# A helical minibinder against bacterial gluconolactonase

The binder covers a patch of bacterial gluconolactonase formed by several strands and their neighbouring loops, together with segments near both ends of the target chain. The surface mixes nonpolar, polar and charged side chains, and the binder is a helical protein of 66 residues.

Target sequence: MKCMQTPIIMSDLRFPEGPAFDRNKNCWCVEQLGESLVCISDHSAKRIQVGGCPNGIAIDGDGLVWFCDSGQNSIRTCNPETGVTETILKTLDGEPLNMPNDLAFDHRGQLVFTCPGPRLDSNEGYICVYNFEHKLHKIADGLYYPNGLAFTQNGRQLLVAETGRQQIWTGDWDAESASWTNRRVFAQTGGAIGPDGMALDEDGFLYVAIYGSGCIRVFDPAGNFVNDLITPGINPTNCAFDPFQRWWLVVTEAETGTVVSIPVLKKGIMRNTEY

Starting binder sequence: MTEPEKIREEAKQVKERNRARLAAIKANYGGRERKRRADALEAEFHAENLELMEQYRRAYKEEQAR

Structure prediction before any mutation:
């Protein structure tokens, strides 16, 4: 077959987001408006009701499912075997977390997550790290809706989407101090709304869901626009690479309520949480 | 003009041509025939994009090695 369509992995999802893979070949995502986590295997799927407004997912080295909850202003976990949830983080310096959106682990298992708040046109957004000593602090603030984030393969750069300014930041990540420095704009994304979730392939190319524009926008490692991959609806929210290379780039799309495969025929970077 | 820049320009031209071809299909056909022709075009376009992306990756790596 010379060309592969964008196969539907699952449909009838209420605002899908946060695709992530576990070590058992399952694709996890959320239904943000369905108050659930969804676990998709090769031929079946199950929902775990978690309440709130779940969003980004990251899976740790023990297989525990970490997720942002913008409705409960928290970072929560779900045990995939029992379905039991716990709230891990709720406040920063005595104030509620401001609608956590997406998250990722660094090489040391430290959790970085974005807190955009509710408004694209406000610079109230910030980014936090929950470090290996279980201390929480901001690593950046003053952002217009920080959204998706990704560490580079070597773990020395952190990329963050700023939806409200339609751009991607990059900066140096120092895992020892848990700090993000020498920040600069990596790419201008444009779009009707802006960049949402994103993922890196094995060659350092960045794939960015452009919410409101119906595409995954691809940038080379220097931040040059390369190409757009068309999604089935106008509201792609996030994407992740299947490390088992069955589905290649997996995209959550909110207009059609689907999770789809885009057969880009490239591997993603190795996930830090598997270390 | 570097090779990666040439390939980006080619990708833009391919995209423009395929947009025009899709518009012609929508203007001249309906029903199952429109769908059949549009699906075939989409498959062709996806294959072209994969090939151009592979060319871009090689050119990018070669340019970085200079």
């Amino acid at each position: 077959m010379k060309c592969m369509q964008t196969p539907i992995i699952m449909s009838d999802l209420r605002f899908p987001e946060g695709p992530a893979f576990d070590r058992n070949k399952n694709c996890w995502c959320v239904e943000q408006l369905g108050e659930s986590l969804v676990c998709i295997s090769d031929h079946s799927a199950k929902r775990i009701q978690v309440g709130g407004c779940p969003n980004g997912i990251a899976i740790d080295g023990d297989g525990l499912v970490w997720f942002c909850d913008s409705g409960q202003n928290s970072i929560r976990t779900c045990n995939p075997e029992t379905g039991v949830t716990e709230t891990i983080l709720k406040t920063l310096d005595g104030e509620p977390l401001n609608m956590p959106n997406d998250l990722a682990f660094d090489h040391r298992g430290q959790l970085v997550f974005t807190c955009p708040g509710p408004r694209l046109d406000s610079n109230e957004g910030y980014i936090c790290v929950y470090n290996f000593e279980h201390k929480l602090h901001k690593i950046a603030d003053g952002l217009y809706y920080p959204n998706g984030l990704a560490f580079t393969q070597n773990g020395r750069q952190l990329l963050v989407a700023e939806t409200g300014r339609q751009q991607i930041w990059t900066g140096d990540w120092d895992a020892e101090s848990a700090s993000w420095t020498n920040r600069r704009v990596f790419a201008q994304t444009g779009g009707a709304i802006g960049p949402d979730g994103m993922a890196l392939d094995e060659d350092g190319f960045l794939y960015v869901a452009i919410y409101g524009s119906g595409c995954i926008r691809v940038f080379d490692p220097a931040g040059n626009f390369v190409n757009d991959l068309i999604t089935p609806g106008i509201n792609p929210t996030n994407c992740a690479f299947d490390p088992f290379q069955r589905w290649w780039l997996v995209v959550t799309e909110a207009e059609t309520g689907t999770v789809v495969s885009i057969p880009v025929l490239k591997k993603g970077i190795m996930r830090n949480t598997e270390y | 003009m570097t090779e990666p820049e040439k390939i980006r320009e080619e990708a833009k031209q391919v995209k423009e041509r395929n947009r025009a071809r899709l518009a012609a299909i929508k203007a001249n056909y309906g029903g199952r025939e429109r769908k059949r022709r549009a699906d075939a075009l989409e498959a062709e376009f996806h294959a072209e994009n994969l090939e151009l992306m592979e060319q871009y990756r090689r050119a990018y790596k070669e340019e970085q090695a200079r």

All structures and binding effects described here are computed, so experiments could tell a different story.

## Arginine 57 to tyrosine

The first variant changes arginine 57 to tyrosine in the binder's second helix. The starting design cannot be placed reliably on the target, so the arginine has no known partners. The variant is inferior by the score, and the start remains the running best. Its placement is also uncertain, leaving no contacts to explain the result.

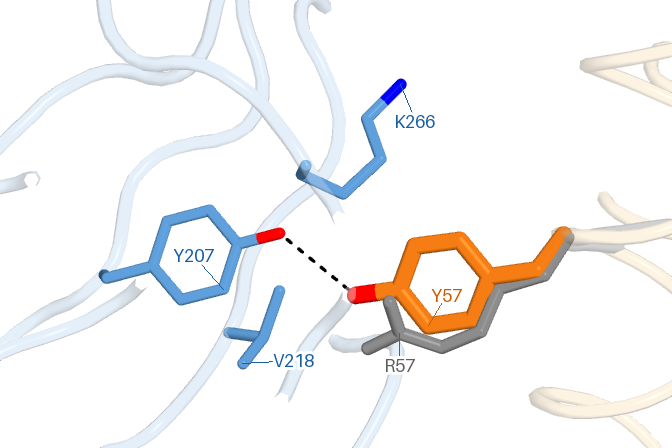
Arginine 57 to tyrosine, with the old binder laid onto the new pose, the old side chain gray, the new one orange, and target Tyr207, Val218 and Lys266 blue. Only one of the repeated predictions is pictured each time, with dashes for its possible hydrogen bonds; the text follows the consensus of the predictions, so the two can differ.

## Aspartate 39 to threonine and arginine 57 to lysine

Two changes come together in the second helix, aspartate 39 to threonine and arginine 57 to lysine, both at positions without defined contacts. The predicted effect is negative, and neither is kept. The binding mode stays unresolved, and the effects of the two changes cannot be separated.

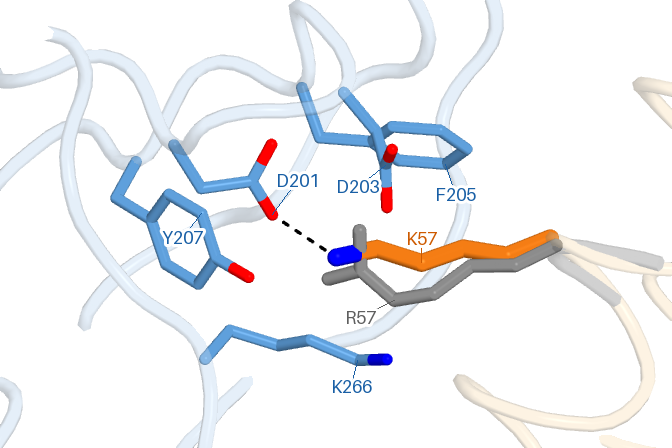
Arginine 57 to lysine, with target Asp201, Asp203, Phe205, Tyr207 and Lys266.

## Alanine 47 to serine

Changing alanine 47 to serine adds a hydroxyl to a small second-helix residue whose partners are unknown. It is predicted to be harmless but brings no gain, so alanine stays. The binder still lacks a dependable position on the target.

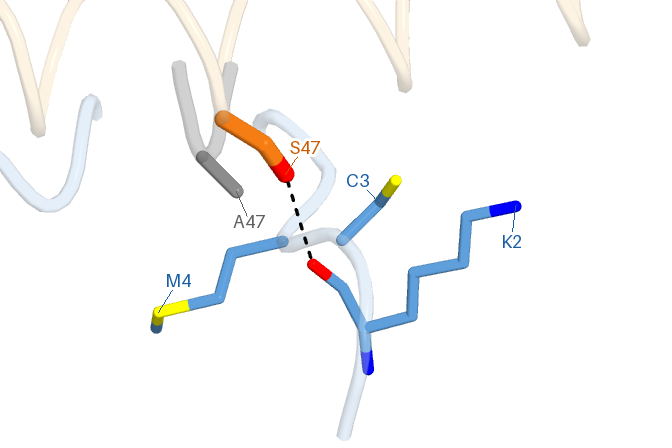
Alanine 47 to serine, with target Lys2, Cys3 and Met4.

## Lysine 15 to arginine

In the first helix, changing lysine 15 to arginine preserves the positive charge of a residue with no assigned contacts. Predicted affinity is higher, and this variant becomes the running best. The binder now has a defined placement, with Arg15 resting against target Phe225 and hydrogen bonding to target Asn227. The flat guanidinium group may combine these roles more readily than lysine's amine.

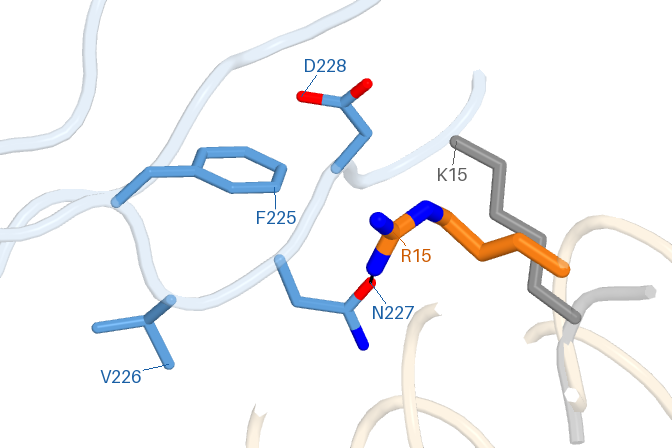
Lysine 15 to arginine, with target Phe225, Val226, Asn227 and Asp228.

## Leucine 50 to glutamate

Binder Leu50, in the second helix, lies against target Met4 and Val264. Changing leucine 50 to glutamate is predicted to diminish binding sharply, and leucine is retained. The variant can no longer be positioned with confidence, probably because a carboxylate is costly to bury among nonpolar side chains.

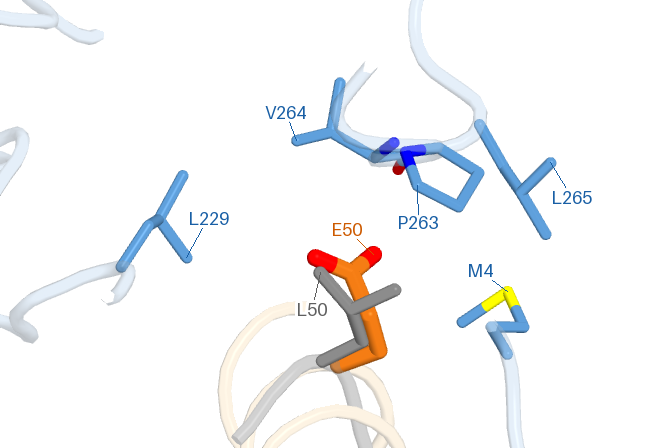
Leucine 50 to glutamate, with target Met4, Leu229, Pro263, Val264 and Leu265.

## Histidine 46 to lysine

One turn away, binder His46 touches target Met4, Thr6, Ile262 and Pro263. The variant changing histidine 46 to lysine is far inferior by the score and is set aside. Its placement becomes uncertain. A compact, largely neutral ring likely suits these mostly nonpolar surroundings better than a flexible charged chain.

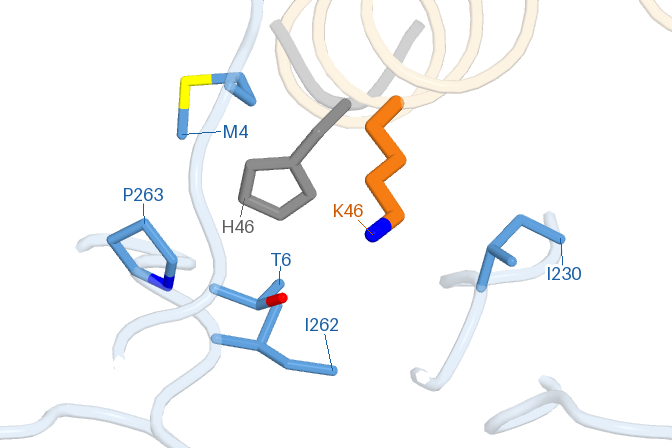
Histidine 46 to lysine, with target Met4, Thr6, Ile230, Ile262 and Pro263.

## Arginine 15 to leucine

Changing arginine 15 to leucine replaces the side chain that meets target Phe225 and hydrogen bonds to Asn227. This is predicted to be helpful, and Leu15 enters the running best. The leucine sits against target Asp228, and the interface shifts. Binder Arg8 reaches target Asn224, binder Phe45 reaches Ile230, and binder Met53 moves from Tyr207 to Phe205. Meanwhile, binder Ala43 loses its backbone hydrogen bond with target Met4, and binder His46 leaves Thr6. The benefit may come from this resettling, since leucine is no obvious partner for aspartate.

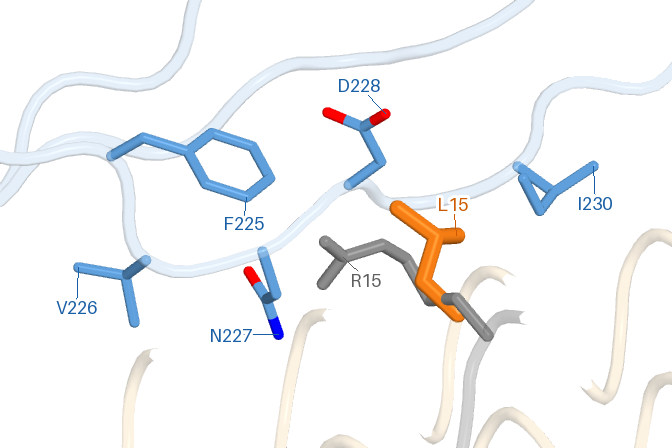
Arginine 15 to leucine, with target Phe225, Val226, Asn227, Asp228 and Ile230.

## Tyrosine 60 to asparagine

Near the end of the second helix, binder Tyr60 covers target Asp220 and Pro221. Changing tyrosine 60 to asparagine gives much lower predicted affinity, so tyrosine stays. Asn60 makes no consistent contact with the target. It is probably too short to replace a broad aromatic face lying against proline.

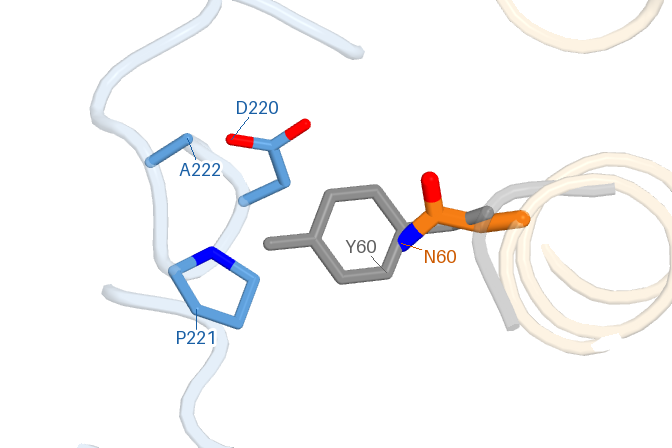
Tyrosine 60 to asparagine, with target Asp220, Pro221 and Ala222.

## Arginine 57 to leucine

In the running best, binder Arg57 forms salt bridges with target Asp201 and Asp203, hydrogen bonds to Tyr207, and touches Phe205 and the similarly charged Lys266. Changing arginine 57 to leucine is predicted to be very harmful and is not carried forward. No reliable binding mode remains. A likely reason is that leucine offers nothing to the polar groups at this site.

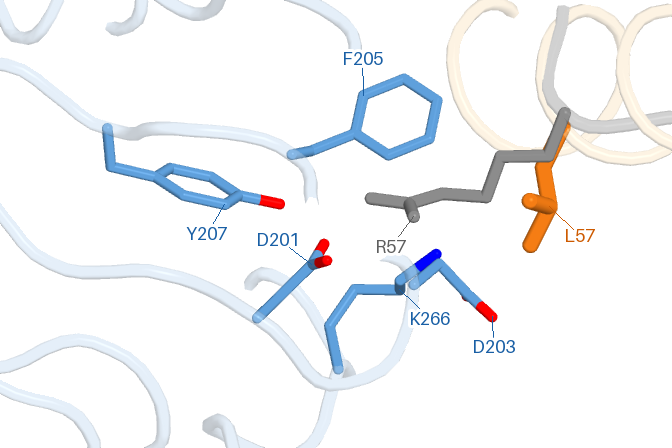
Arginine 57 to leucine, with target Asp201, Asp203, Phe205, Tyr207 and Lys266.

## Arginine 57 to tyrosine, with Leu15 present

The change of arginine 57 to tyrosine is now made in the Leu15 binder, where the arginine bridges target Asp201 and Asp203 beside Lys266. It is predicted to boost binding and joins the running best. Tyr57 hydrogen bonds to target Asp201 and Tyr207 and lies against Asp203, Phe205, Leu265 and Lys266. Binder Ala43 regains its backbone bond with target Met4, while binder His46 trades Pro263 for Thr6 and Ile230.

Tyrosine plausibly supplies both hydrogen bonding and a packing surface without repelling target Lys266. The same change is inferior by the score in the starting design, so its value seems to depend on an already well-seated binder.

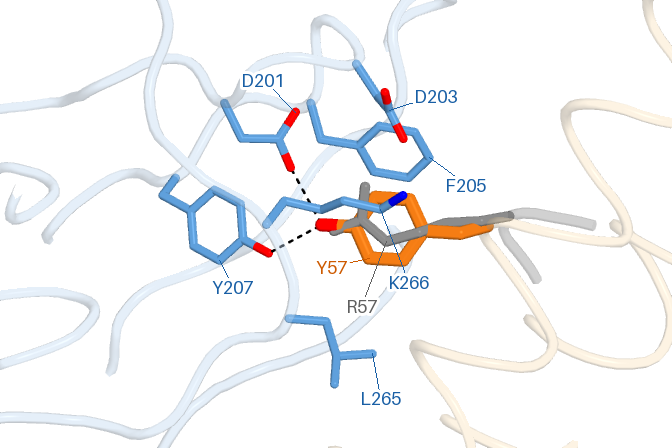
Arginine 57 to tyrosine, with target Asp201, Asp203, Phe205, Tyr207, Leu265 and Lys266.

## Alanine 47 to leucine

Binder Ala47 faces Met1, Lys2 and Cys3 at the target's amino terminus. Changing alanine 47 to leucine has a strongly negative predicted effect, and the running best stands. Leu47 touches target Met4 instead. Binder His46 loses target Ile230, binder Leu50 loses Pro263, and binder Met53 slips from Phe205 to Tyr207. The branched side chain may fit awkwardly and nudge the helix away from its other partners.

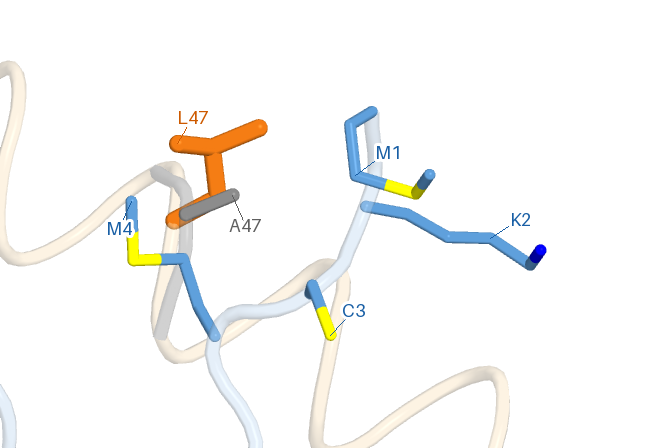
Alanine 47 to leucine, with target Met1, Lys2, Cys3 and Met4.

## Alanine 43 to glutamate

Binder Ala43, in the second helix, touches target Cys3 and shares a backbone hydrogen bond with Met4. Changing alanine 43 to glutamate leaves predicted affinity about the same, and alanine is kept. Glu43 runs along target Cys3, Met4 and Gln5, but the backbone bond disappears, as does the contact between binder His46 and target Ile230. The gains and losses may roughly cancel.

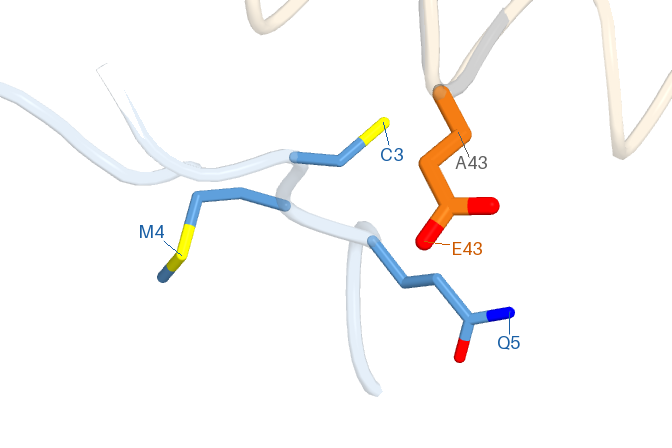
Alanine 43 to glutamate, with target Cys3, Met4 and Gln5.

## Phenylalanine 45 to tryptophan

Changing phenylalanine 45 to tryptophan enlarges a second-helix ring that leans on target Ile230. The variant is superior by the score and becomes the running best. Trp45 keeps the same partner, while binder His46 recovers target Pro263 and binder Met53 loses target Asn227. The larger ring probably covers the isoleucine more fully.

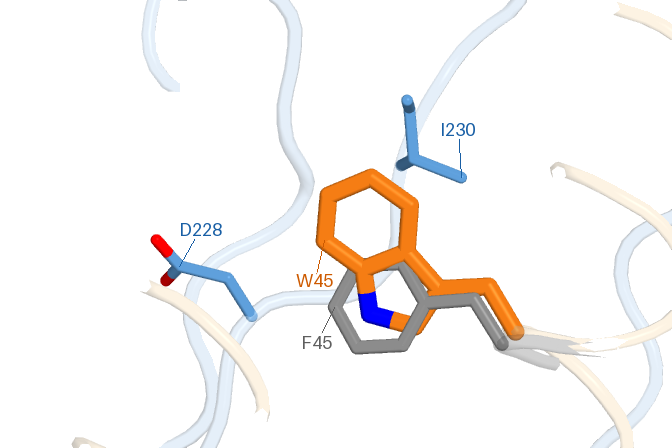
Phenylalanine 45 to tryptophan, with target Asp228 and Ile230.

## Arginine 19 to glutamine and alanine 47 to valine

This variant changes arginine 19 to glutamine and alanine 47 to valine. Binder Arg19, in the first helix, forms a salt bridge with target Asp228 near the positive Arg217, and binder Ala47 now touches target Lys2, Cys3 and Met4. Predicted affinity is far lower, and both changes are dropped.

Gln19 has no lasting target contact, and Val47 keeps only Cys3 and Met4. Binder Ala43 loses its backbone bond, binder His46 loses target Ile262, binder Arg8 shifts from target Val226 to Phe225, and binder Asn49 gains target Asn227. The missing salt bridge or valine's branching close to the helix backbone could be responsible, but neither change is tested alone.

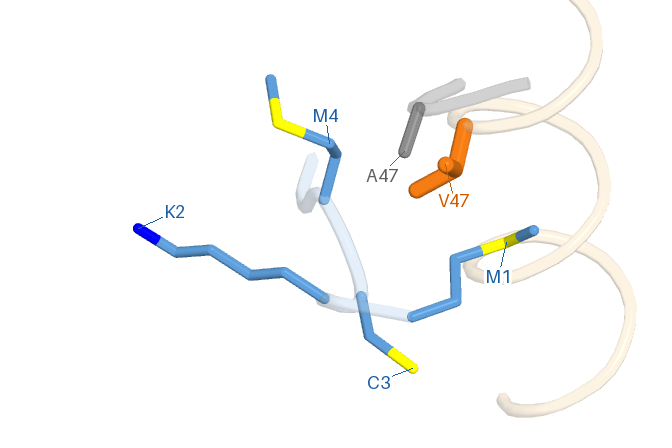
Alanine 47 to valine, with target Met1, Lys2, Cys3 and Met4.

## Leucine 15 to arginine and alanine 47 to tyrosine

Here the changes are leucine 15 to arginine and alanine 47 to tyrosine. Binder Leu15 touches target Asp228, and binder Ala47 touches target Lys2, Cys3 and Met4. Together the changes are predicted to boost binding, and both are kept.

Arg15 contacts target Phe225 and Asp228 and hydrogen bonds to Asn227, while Tyr47 retains alanine's partners. Binder Ala11 gains target Asn227, binder Lys12 loses Phe225, and binder His46 loses Pro263. A flat ring may lie along the target's terminus more comfortably than leucine or valine, or arginine may suit the interface as it now sits. Neither change can take the credit alone, especially as leucine earlier outranks arginine at position 15.

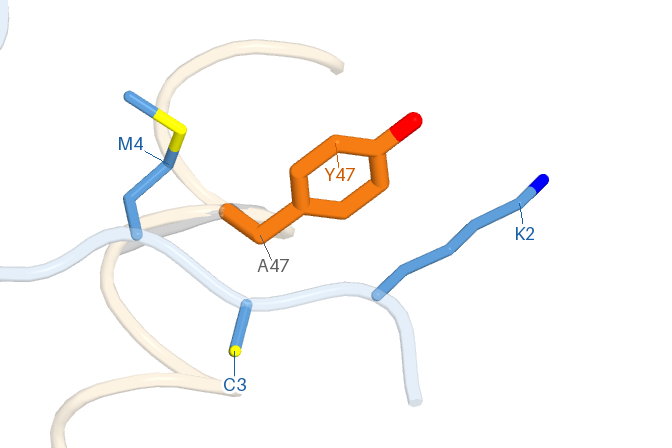
Alanine 47 to tyrosine, with target Lys2, Cys3 and Met4.

## The resulting design and what the target favors

That last variant is the overall best, far superior to the start by the score and with a confidently predicted interface. Its net changes are lysine 15 to arginine, phenylalanine 45 to tryptophan, alanine 47 to tyrosine and arginine 57 to tyrosine.

Final binder sequence: MTEPEKIREEAKQVRERNRARLAAIKANYGGRERKRRADALEAEWHYENLELMEQYYRAYKEEQAR

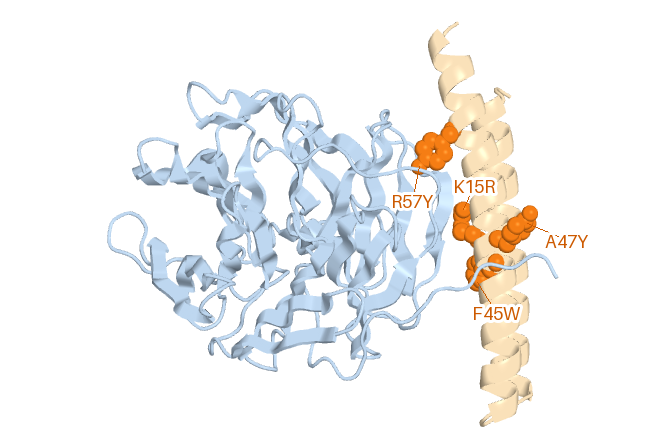
The final complex, with the target pale blue, the binder pale orange, and side chains that differ from the start as orange spheres.

The predictions favor a second helix that presents rings and nonpolar side chains: Trp45 and His46 against target Ile230, Leu50 against target Met4 and Val264, and Tyr60 over target Pro221. At position 57 they favor a ring that can also hydrogen bond to target Asp201 and Tyr207, provided the binder is otherwise seated. Binder Asn49, Met53 and Tyr56 also line the modelled interface, though no variant changes them.

On the first helix, arginine or leucine suits position 15, depending on context, and the salt bridge from Arg19 to target Asp228 looks worth keeping. Position 43 tolerates glutamate, and position 47 accepts alanine or, alongside Arg15, tyrosine. The predictions argue against glutamate at 50, lysine at 46, a short polar residue at 60, leucine at 57, and leucine or possibly valine at 47.